User: How does a nanobody grip a site made mostly of helix surface, where small nonpolar side chains and tyrosines lie among polar groups that are costly to bury unpaired? My target is the Rv2525c-like glycoside hydrolase-like domain-containing protein from Paenibacillus, possibly just one domain of it.

Target: MAAGVSTGIRVNTTTKASCMVSSGLTFVGRYYKPSVAGSYEDRLQKPEAQTISNAGMSIFSIYQYDARSTASFTSAQAHTDGATAVNQAVAAGQPTGTAIYFAVDYDATASDLSNIIVPYFKIVKTYLDSYGYQLGVYGGYRTTITVGAAIPSIYRFQTDSWSNGQADPSRRLYQYTHNTAICSSTMDKVESIGSFGGWKL

Starting binder: EVQLVESGGGLVQPGRSLTLSCAASGFTGSIFAAGWYRQAPGKQRELVAAIIGRLTNYADSVKGRFTISRDNAKNSIYLQMNSLRPEDTALYYCAALITGDSGWYWGQGTQVTVSS

The two are predicted to dock like this:
Amino acid sequence: MAAGVSTGIRVNTTTKASCMVSSGLTFVGRYYKPSVAGSYEDRLQKPEAQTISNAGMSIFSIYQYDARSTASFTSAQAHTDGATAVNQAVAAGQPTGTAIYFAVDYDATASDLSNIIVPYFKIVKTYLDSYGYQLGVYGGYRTTITVGAAIPSIYRFQTDSWSNGQADPSRRLYQYTHNTAICSSTMDKVESIGSFGGWKL
Amino acid sequence: EVQLVESGGGLVQPGRSLTLSCAASGFTGSIFAAGWYRQAPGKQRELVAAIIGRLTNYADSVKGRFTISRDNAKNSIYLQMNSLRPEDTALYYCAALITGDSGWYWGQGTQVTVSS
């Protein structure tokens, strides 16, 4: 198991990246997002990816627009999200064969997952496959179990939120301590279990 | 500024064909992904067809009848619509994603009405 974080805040200075490494962090989750998303300017771009990599940390990529209700998981949205994530991954220099995680940022019901969210992930997968990227899912226990059953190859990033103390035995990333100040930025703590599709430049 | 201009909509009888065109201009990169979407009154916008690289995706309701294509030299995206049905009646939007960090750009739409 290794220690990392996820954060919506850029790690774009050598001072911050060095601070994170000195704090024992080995990887950082950073976001791709569509232009309509809040804080679009804070999305992962190649100069930041280079700064993180030069400091010796790996990156795992997360795409999120809203992802807080079924309205975010329509078939039409899947086509725009899949293409947008691939476009930003290519621009950031993310190597093929590594993962892009897509967020389910709420306590989705079993019905929502089977009828709406799993179909969304299947469409997104076609876009990632066409450019050689691996697919991941972020969510609570029910989400990672259900999406993982439908798409067995998917990398699973489980949060402790909405999980009632349950842990997906196939998870590769686990988010636990939330909104913690680390190196003057708000971050969520994450631990890795085996390979999680992370990358460096 | 990026502009997408649709053309080719109109009123047609069931079983006939239409070709929609979308001309994209006002950018320095290339089209990374493009698609045709449609919205009927009171319904959500839905994908009709999408193209990215060599991948094409179609809504189940149009597979075998509609074909998306593009002409990179003209920055144009096309939708060939054959065997039109009344349920294809909608406002059709072209959408494109330009290389790099630009967001999706949308046209104002062209109406297709299929009626006897």

Reply: Generally, by covering the nonpolar patches while leaving polar groups a partner or access to water. Every structure here is computed, and every outcome comes from comparing modelled interfaces, so nothing is measured. Numbering runs sequentially along each chain, not by an antibody scheme.

User: The binder's F32, in CDR1, rests against target V86, N87 and Y131. Is F32M worth it?

Reply: Probably not; binding is predicted to fall sharply. The candidate cannot be placed reliably on the target. Flexible methionine may be a poor substitute for a broad, rigid ring.

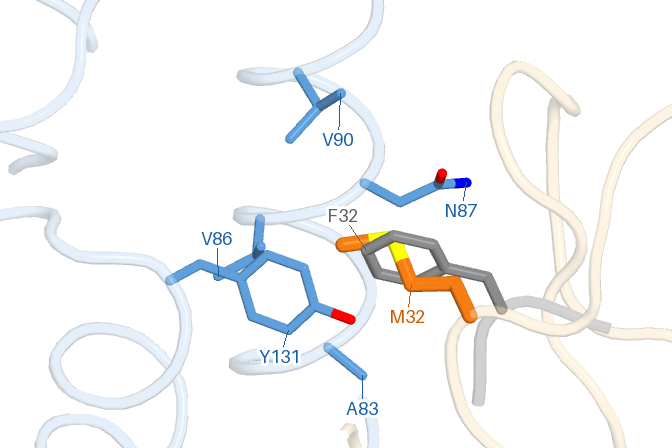
F32M near target V86, N87 and Y131, with the old side chain gray, the new one orange and target residues blue. Here and below, any dashes link polar atoms that lie close in one sampled model; the text goes by what most predictions agree on, which may be fewer bonds.

User: I52, in the binder's CDR2, touches target A83, Y127 and Y131. Is I52F a help, a hindrance or neither?

Reply: A large help to predicted binding, making this the running best. F52 keeps those partners and adds V86, perhaps filling the nonpolar patch better in this setting. Contacts also shift elsewhere, so the gain may not all be local.

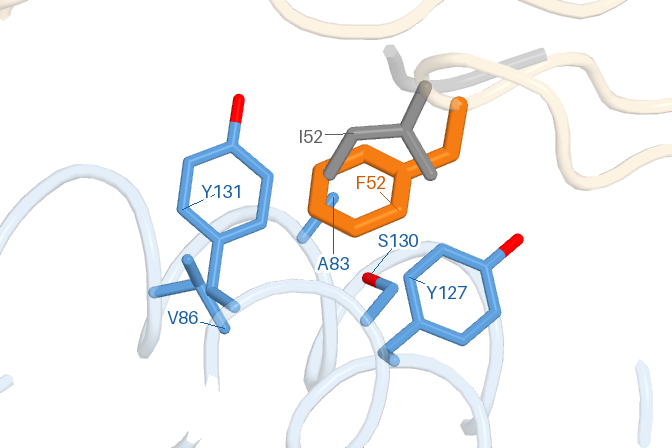
I52F among target A83, V86, Y127 and Y131.

User: The backbone of G100, in CDR3, hydrogen-bonds to target N87. Is G100T expected to increase affinity?

Reply: No; little change is expected, and glycine stays. Threonine finds no steady partner, and binder I98 also loses its backbone bond to N87. Those bonds seem dispensable here.

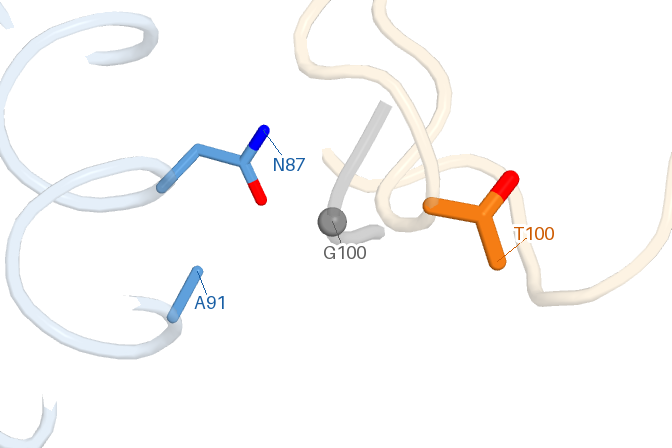
G100T beside target N87 and A91.

User: Next door, binder T99 only grazes target N87. Is T99Y worth making?

Reply: Probably not; binding is predicted to fall. Tyrosine reaches target V90, but that added contact leaves the decline unexplained.

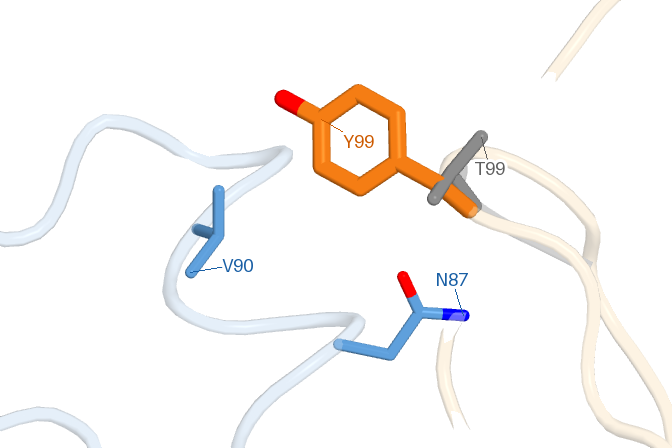
T99Y with target N87 and V90.

User: D101, also in CDR3, now just brushes target Y40 and N87. What is your verdict on D101L?

Reply: A hindrance, by prediction. The L101 backbone bonds to N87 while binder I98 loses its own bond there. Leucine may be poorly suited to a spot offering it little to pack against.

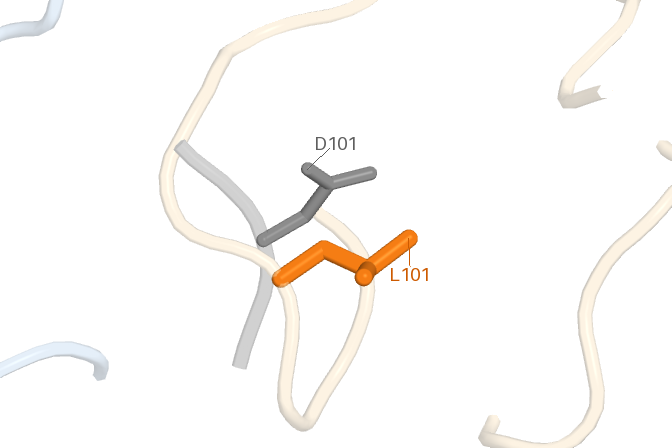
D101L, with no target residue near enough to draw.

User: Binder F52 contacts target A83, V86, Y127 and Y131, and binder G100 bonds to N87. Should F52Y with G100E raise affinity?

Reply: No; a large decrease is expected, and no dependable bound arrangement emerges. Burying a hydroxyl or adding a charge could be costly, but the two effects cannot be separated.

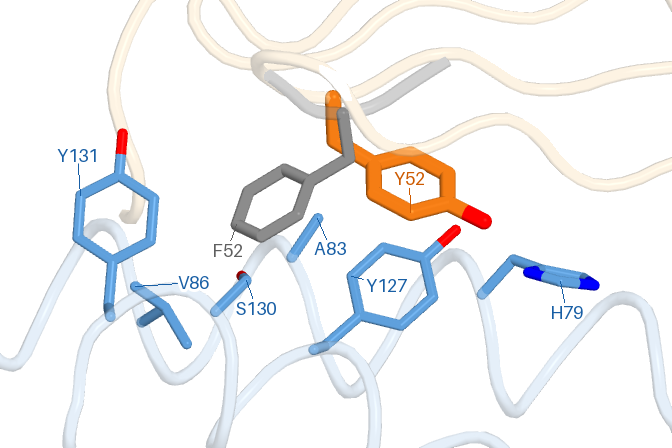
F52Y laid onto the earlier design's pose, near target A83, V86, Y127 and Y131.

User: L97, in CDR3, lies against target A83 and N87. I'm thinking about L97H. Worth it?

Reply: Probably not; a steep loss of binding is predicted. The candidate's placement is too uncertain to read contacts from. A polar ring plausibly fits badly where branched, nonpolar leucine sits.

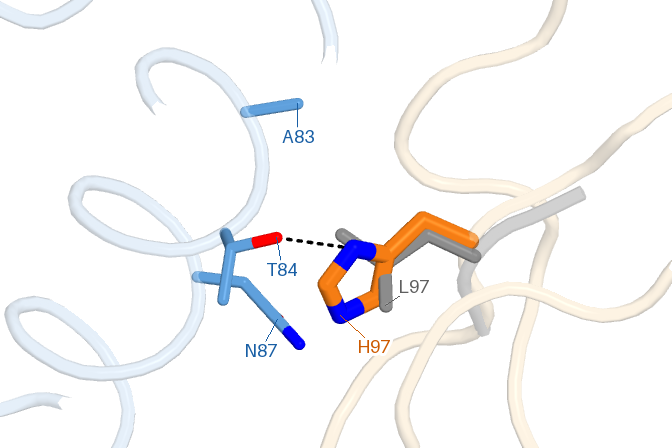
L97H near target A83, T84 and N87.

User: Binder F32 covers target V86, N87 and Y131, while S102 in CDR3 touches target Y40. Do F32V and S102D together help or hinder?

Reply: They greatly hinder predicted binding. D102 gains a backbone bond with target S35 and a salt bridge with R43, but V32 retains only N87. Lost ring packing may outweigh the polar gains, though neither substitution is tested alone.

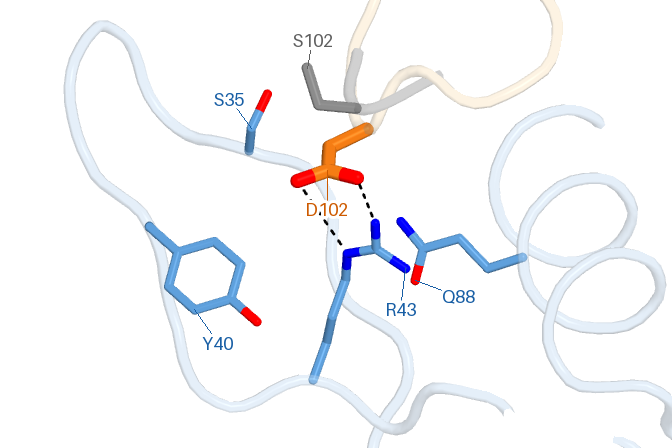
S102D with target S35, Y40 and R43.

User: N57, in CDR2, touches target H79, and binder S102 still meets Y40. Is N57I with S102A expected to increase affinity?

Reply: Yes, an increase is expected, and both join the running best. I57 keeps H79 and adds target Y127, while A102 keeps Y40. Isoleucine may extend the nonpolar contact around the target's rings, but the credit belongs to the pair.

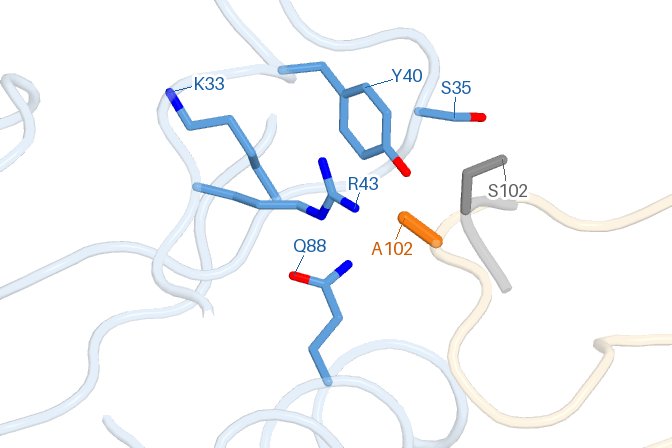
S102A with target S35, Y40, R43 and Q88.

User: W104, in CDR3, lies on target T80 and A83 and hydrogen-bonds to T84 and the T80 backbone. Binder G100 bonds to N87. Is G100S with W104S worthwhile?

Reply: Probably not; weaker binding is predicted. S100 only skims target R43 and N87, S104 hardly reaches T80, and binder I57 leaves H79. Losing the large ring is a plausible cause, though not an isolated one.

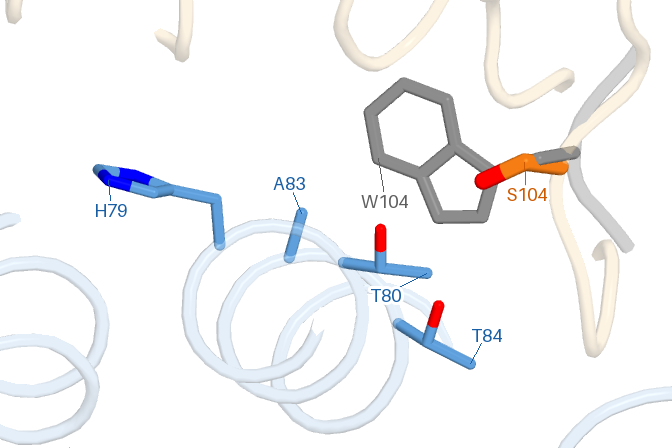
W104S beside target T80, A83 and T84.

User: Back to binder L97, against target A83 and N87. Is L97N a help, a hindrance or neither?

Reply: A hindrance to modelled binding. Asparagine hydrogen-bonds to N87 but gives up leucine's packing. The bond probably cannot repay that loss and the cost of stripping water from an amide.

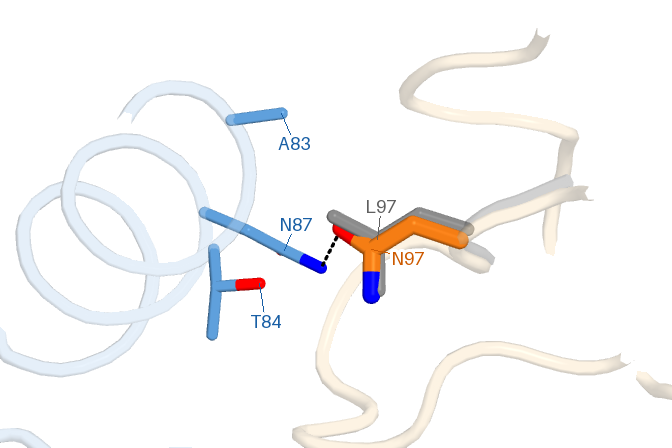
L97N near target A83, T84 and N87.

User: Binder W104 has its packing on target T80 and A83 and its bonds to T80 and T84. Should W104L increase affinity?

Reply: No; a decrease is expected. Leucine keeps only the packing against T80. Being nonpolar seems insufficient without the reach of a flat ring.

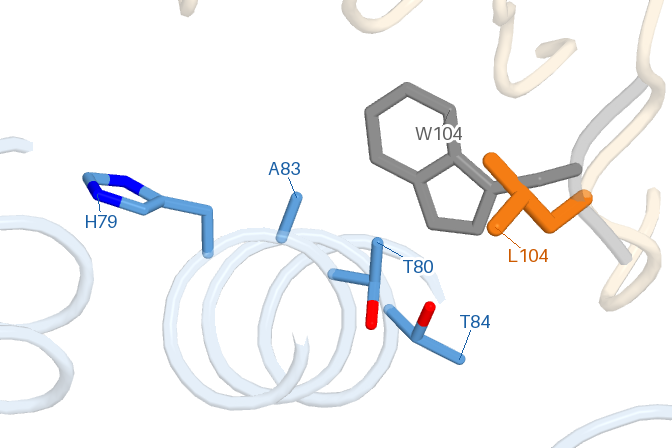
W104L beside target T80, A83 and T84.

User: Binder G100 holds target N87 through its backbone. Is G100L worth it?

Reply: Not for binding; essentially no change is expected, so glycine stays. Leucine makes no lasting contact, and a few others lapse, including binder I98's bond to N87. The side chain probably contributes little here.

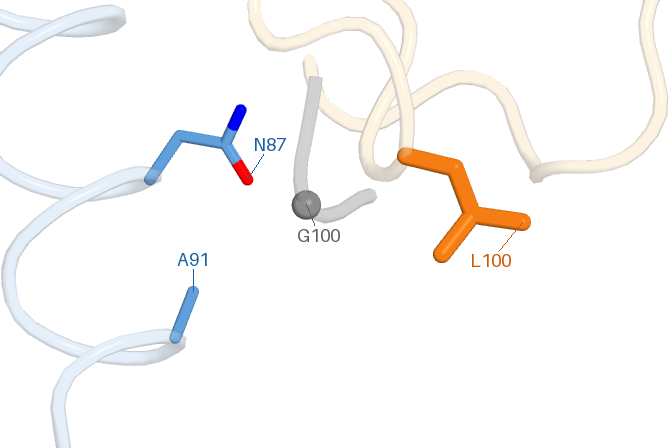
G100L beside target N87 and A91.

User: What is your verdict on L97F, replacing the binder leucine that meets target A83 and N87?

Reply: A major hindrance, by prediction. The ring touches T84 and N87 but loses A83. Binder F52 and L55 also leave target S130, and I98 loses its N87 bond, suggesting that the extra bulk displaces the binder.

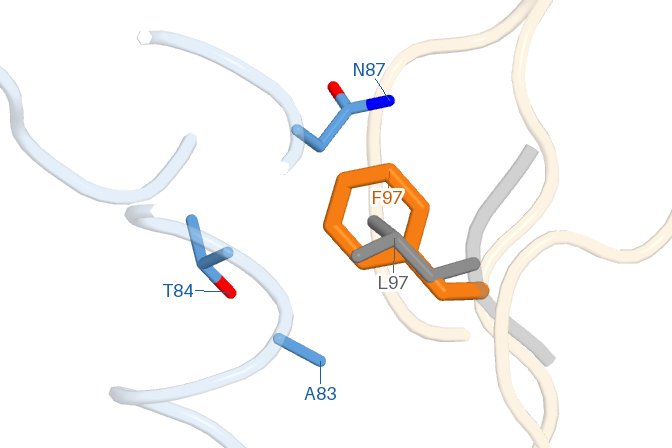
L97F near target A83, T84 and N87.

User: L55, in CDR2, now leans on target S130. Is L55Y expected to raise affinity?

Reply: No; a decrease is expected. Tyrosine keeps S130, but binder F52 loses target A83 and V86. The larger side chain may disturb how the loop sits.

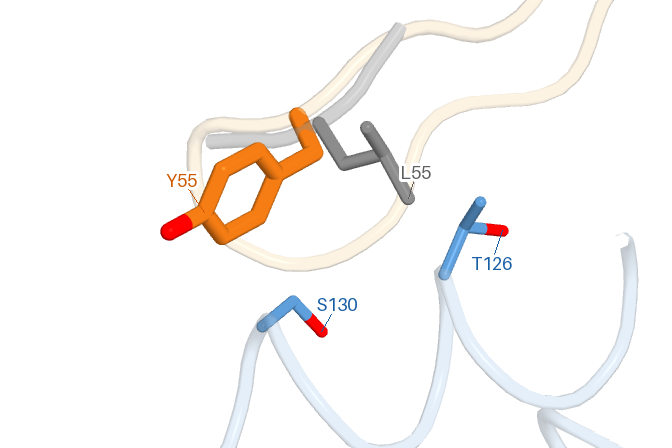
L55Y with target T126 and S130.

User: Binder F52 spans target A83, V86, Y127, S130 and Y131, and binder A102 touches Y40. Is F52V with A102G worth trying?

Reply: Not for binding; it is predicted to stay about level, and neither is kept. V52 holds only the two tyrosines, while the G102 backbone bonds to target S35 and Y40, and binder L55 gains T126 and Y127. Gains may offset losses, or the ring may matter little here.

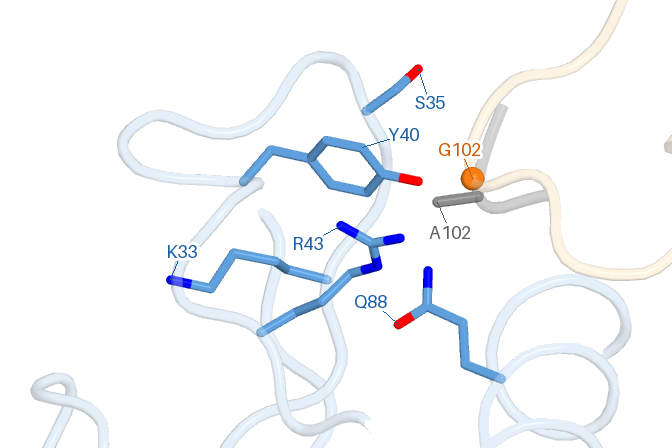
A102G with target S35, Y40 and R43.

User: Binder W104 still covers target T80 and A83, bonding to T80 and T84. Does W104F help, hinder or do neither?

Reply: It helps predicted binding and gives a new running best. F104 keeps the packing without either hydrogen bond. Binder Y37 gains target T80, and binder A102 gains R43 and a backbone bond to Q88. A smaller ring may let its neighbours settle closer.

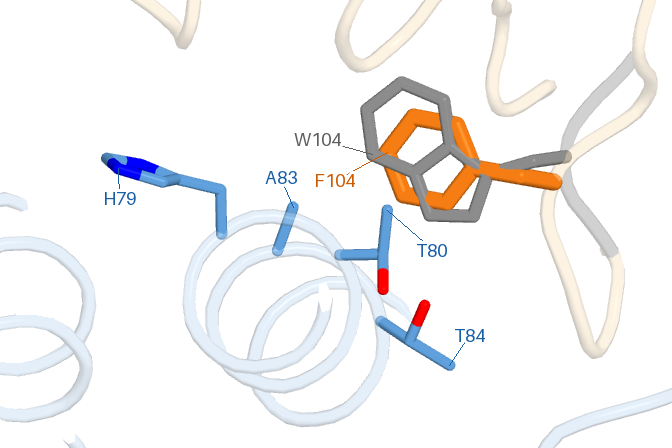
W104F beside target T80, A83 and T84.

User: Binder F52 now contacts target A83, V86, Y127 and Y131. Would reverting it, F52I, increase affinity?

Reply: No; little change is expected, so F52 stays. Isoleucine loses V86, while binder A102 picks up target P34. The ring's earlier advantage apparently depends on the surrounding sequence, in a way the contacts don't explain.

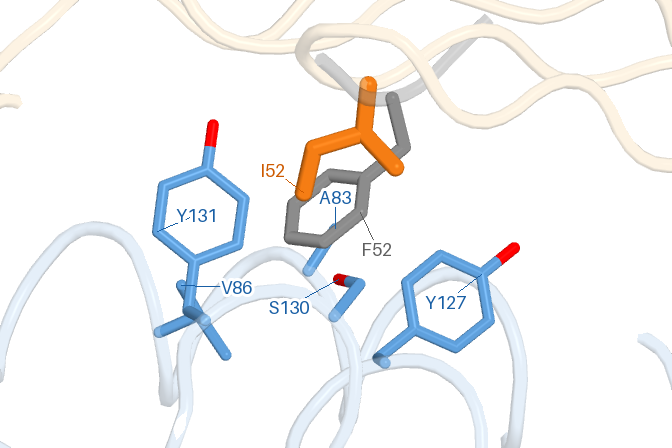
F52I among target A83, V86, Y127 and Y131.

User: Which candidate comes out best overall?

Reply: The one carrying I52F, N57I, S102A and W104F. Its interface is modelled with confidence, and its predicted binding is far better than the starting binder's.

Its sequence: EVQLVESGGGLVQPGRSLTLSCAASGFTGSIFAAGWYRQAPGKQRELVAAIFGRLTIYADSVKGRFTISRDNAKNSIYLQMNSLRPEDTALYYCAALITGDAGFYWGQGTQVTVSS

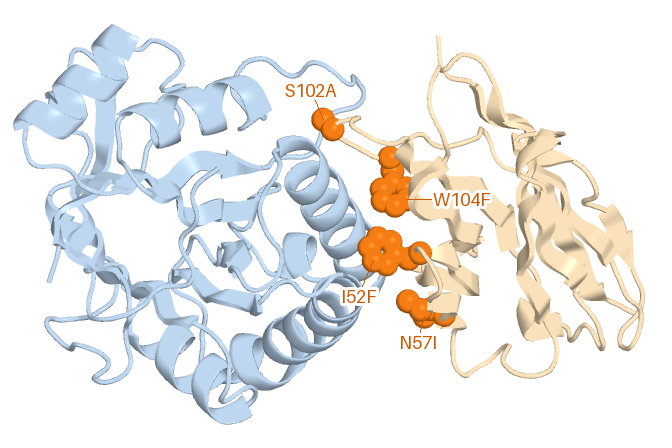
The whole final complex, with the target pale blue, the binder pale orange and side chains that differ from the start as orange spheres.

User: So what does this target want from a binder?

Reply: The predictions favor well-fitted nonpolar side chains over the target's helical surface, around T80, A83, V86, N87, Y127 and Y131. On the binder, that means phenylalanine at 32, leucine at 97 and an aromatic ring at 104, preferably phenylalanine. Position 52 suits phenylalanine, though isoleucine does about as well once the other substitutions are present. Isoleucine at 57 and alanine at 102 are favored as a pair, and position 100 tolerates threonine or leucine without benefit.

They argue against giving up the rings at 32 or 104, polar or bulkier residues at 97, tyrosine at 55 or 99, leucine at 101, and F52Y combined with G100E. At the centre of this site, avoid trading snug packing for an extra hydrogen bond.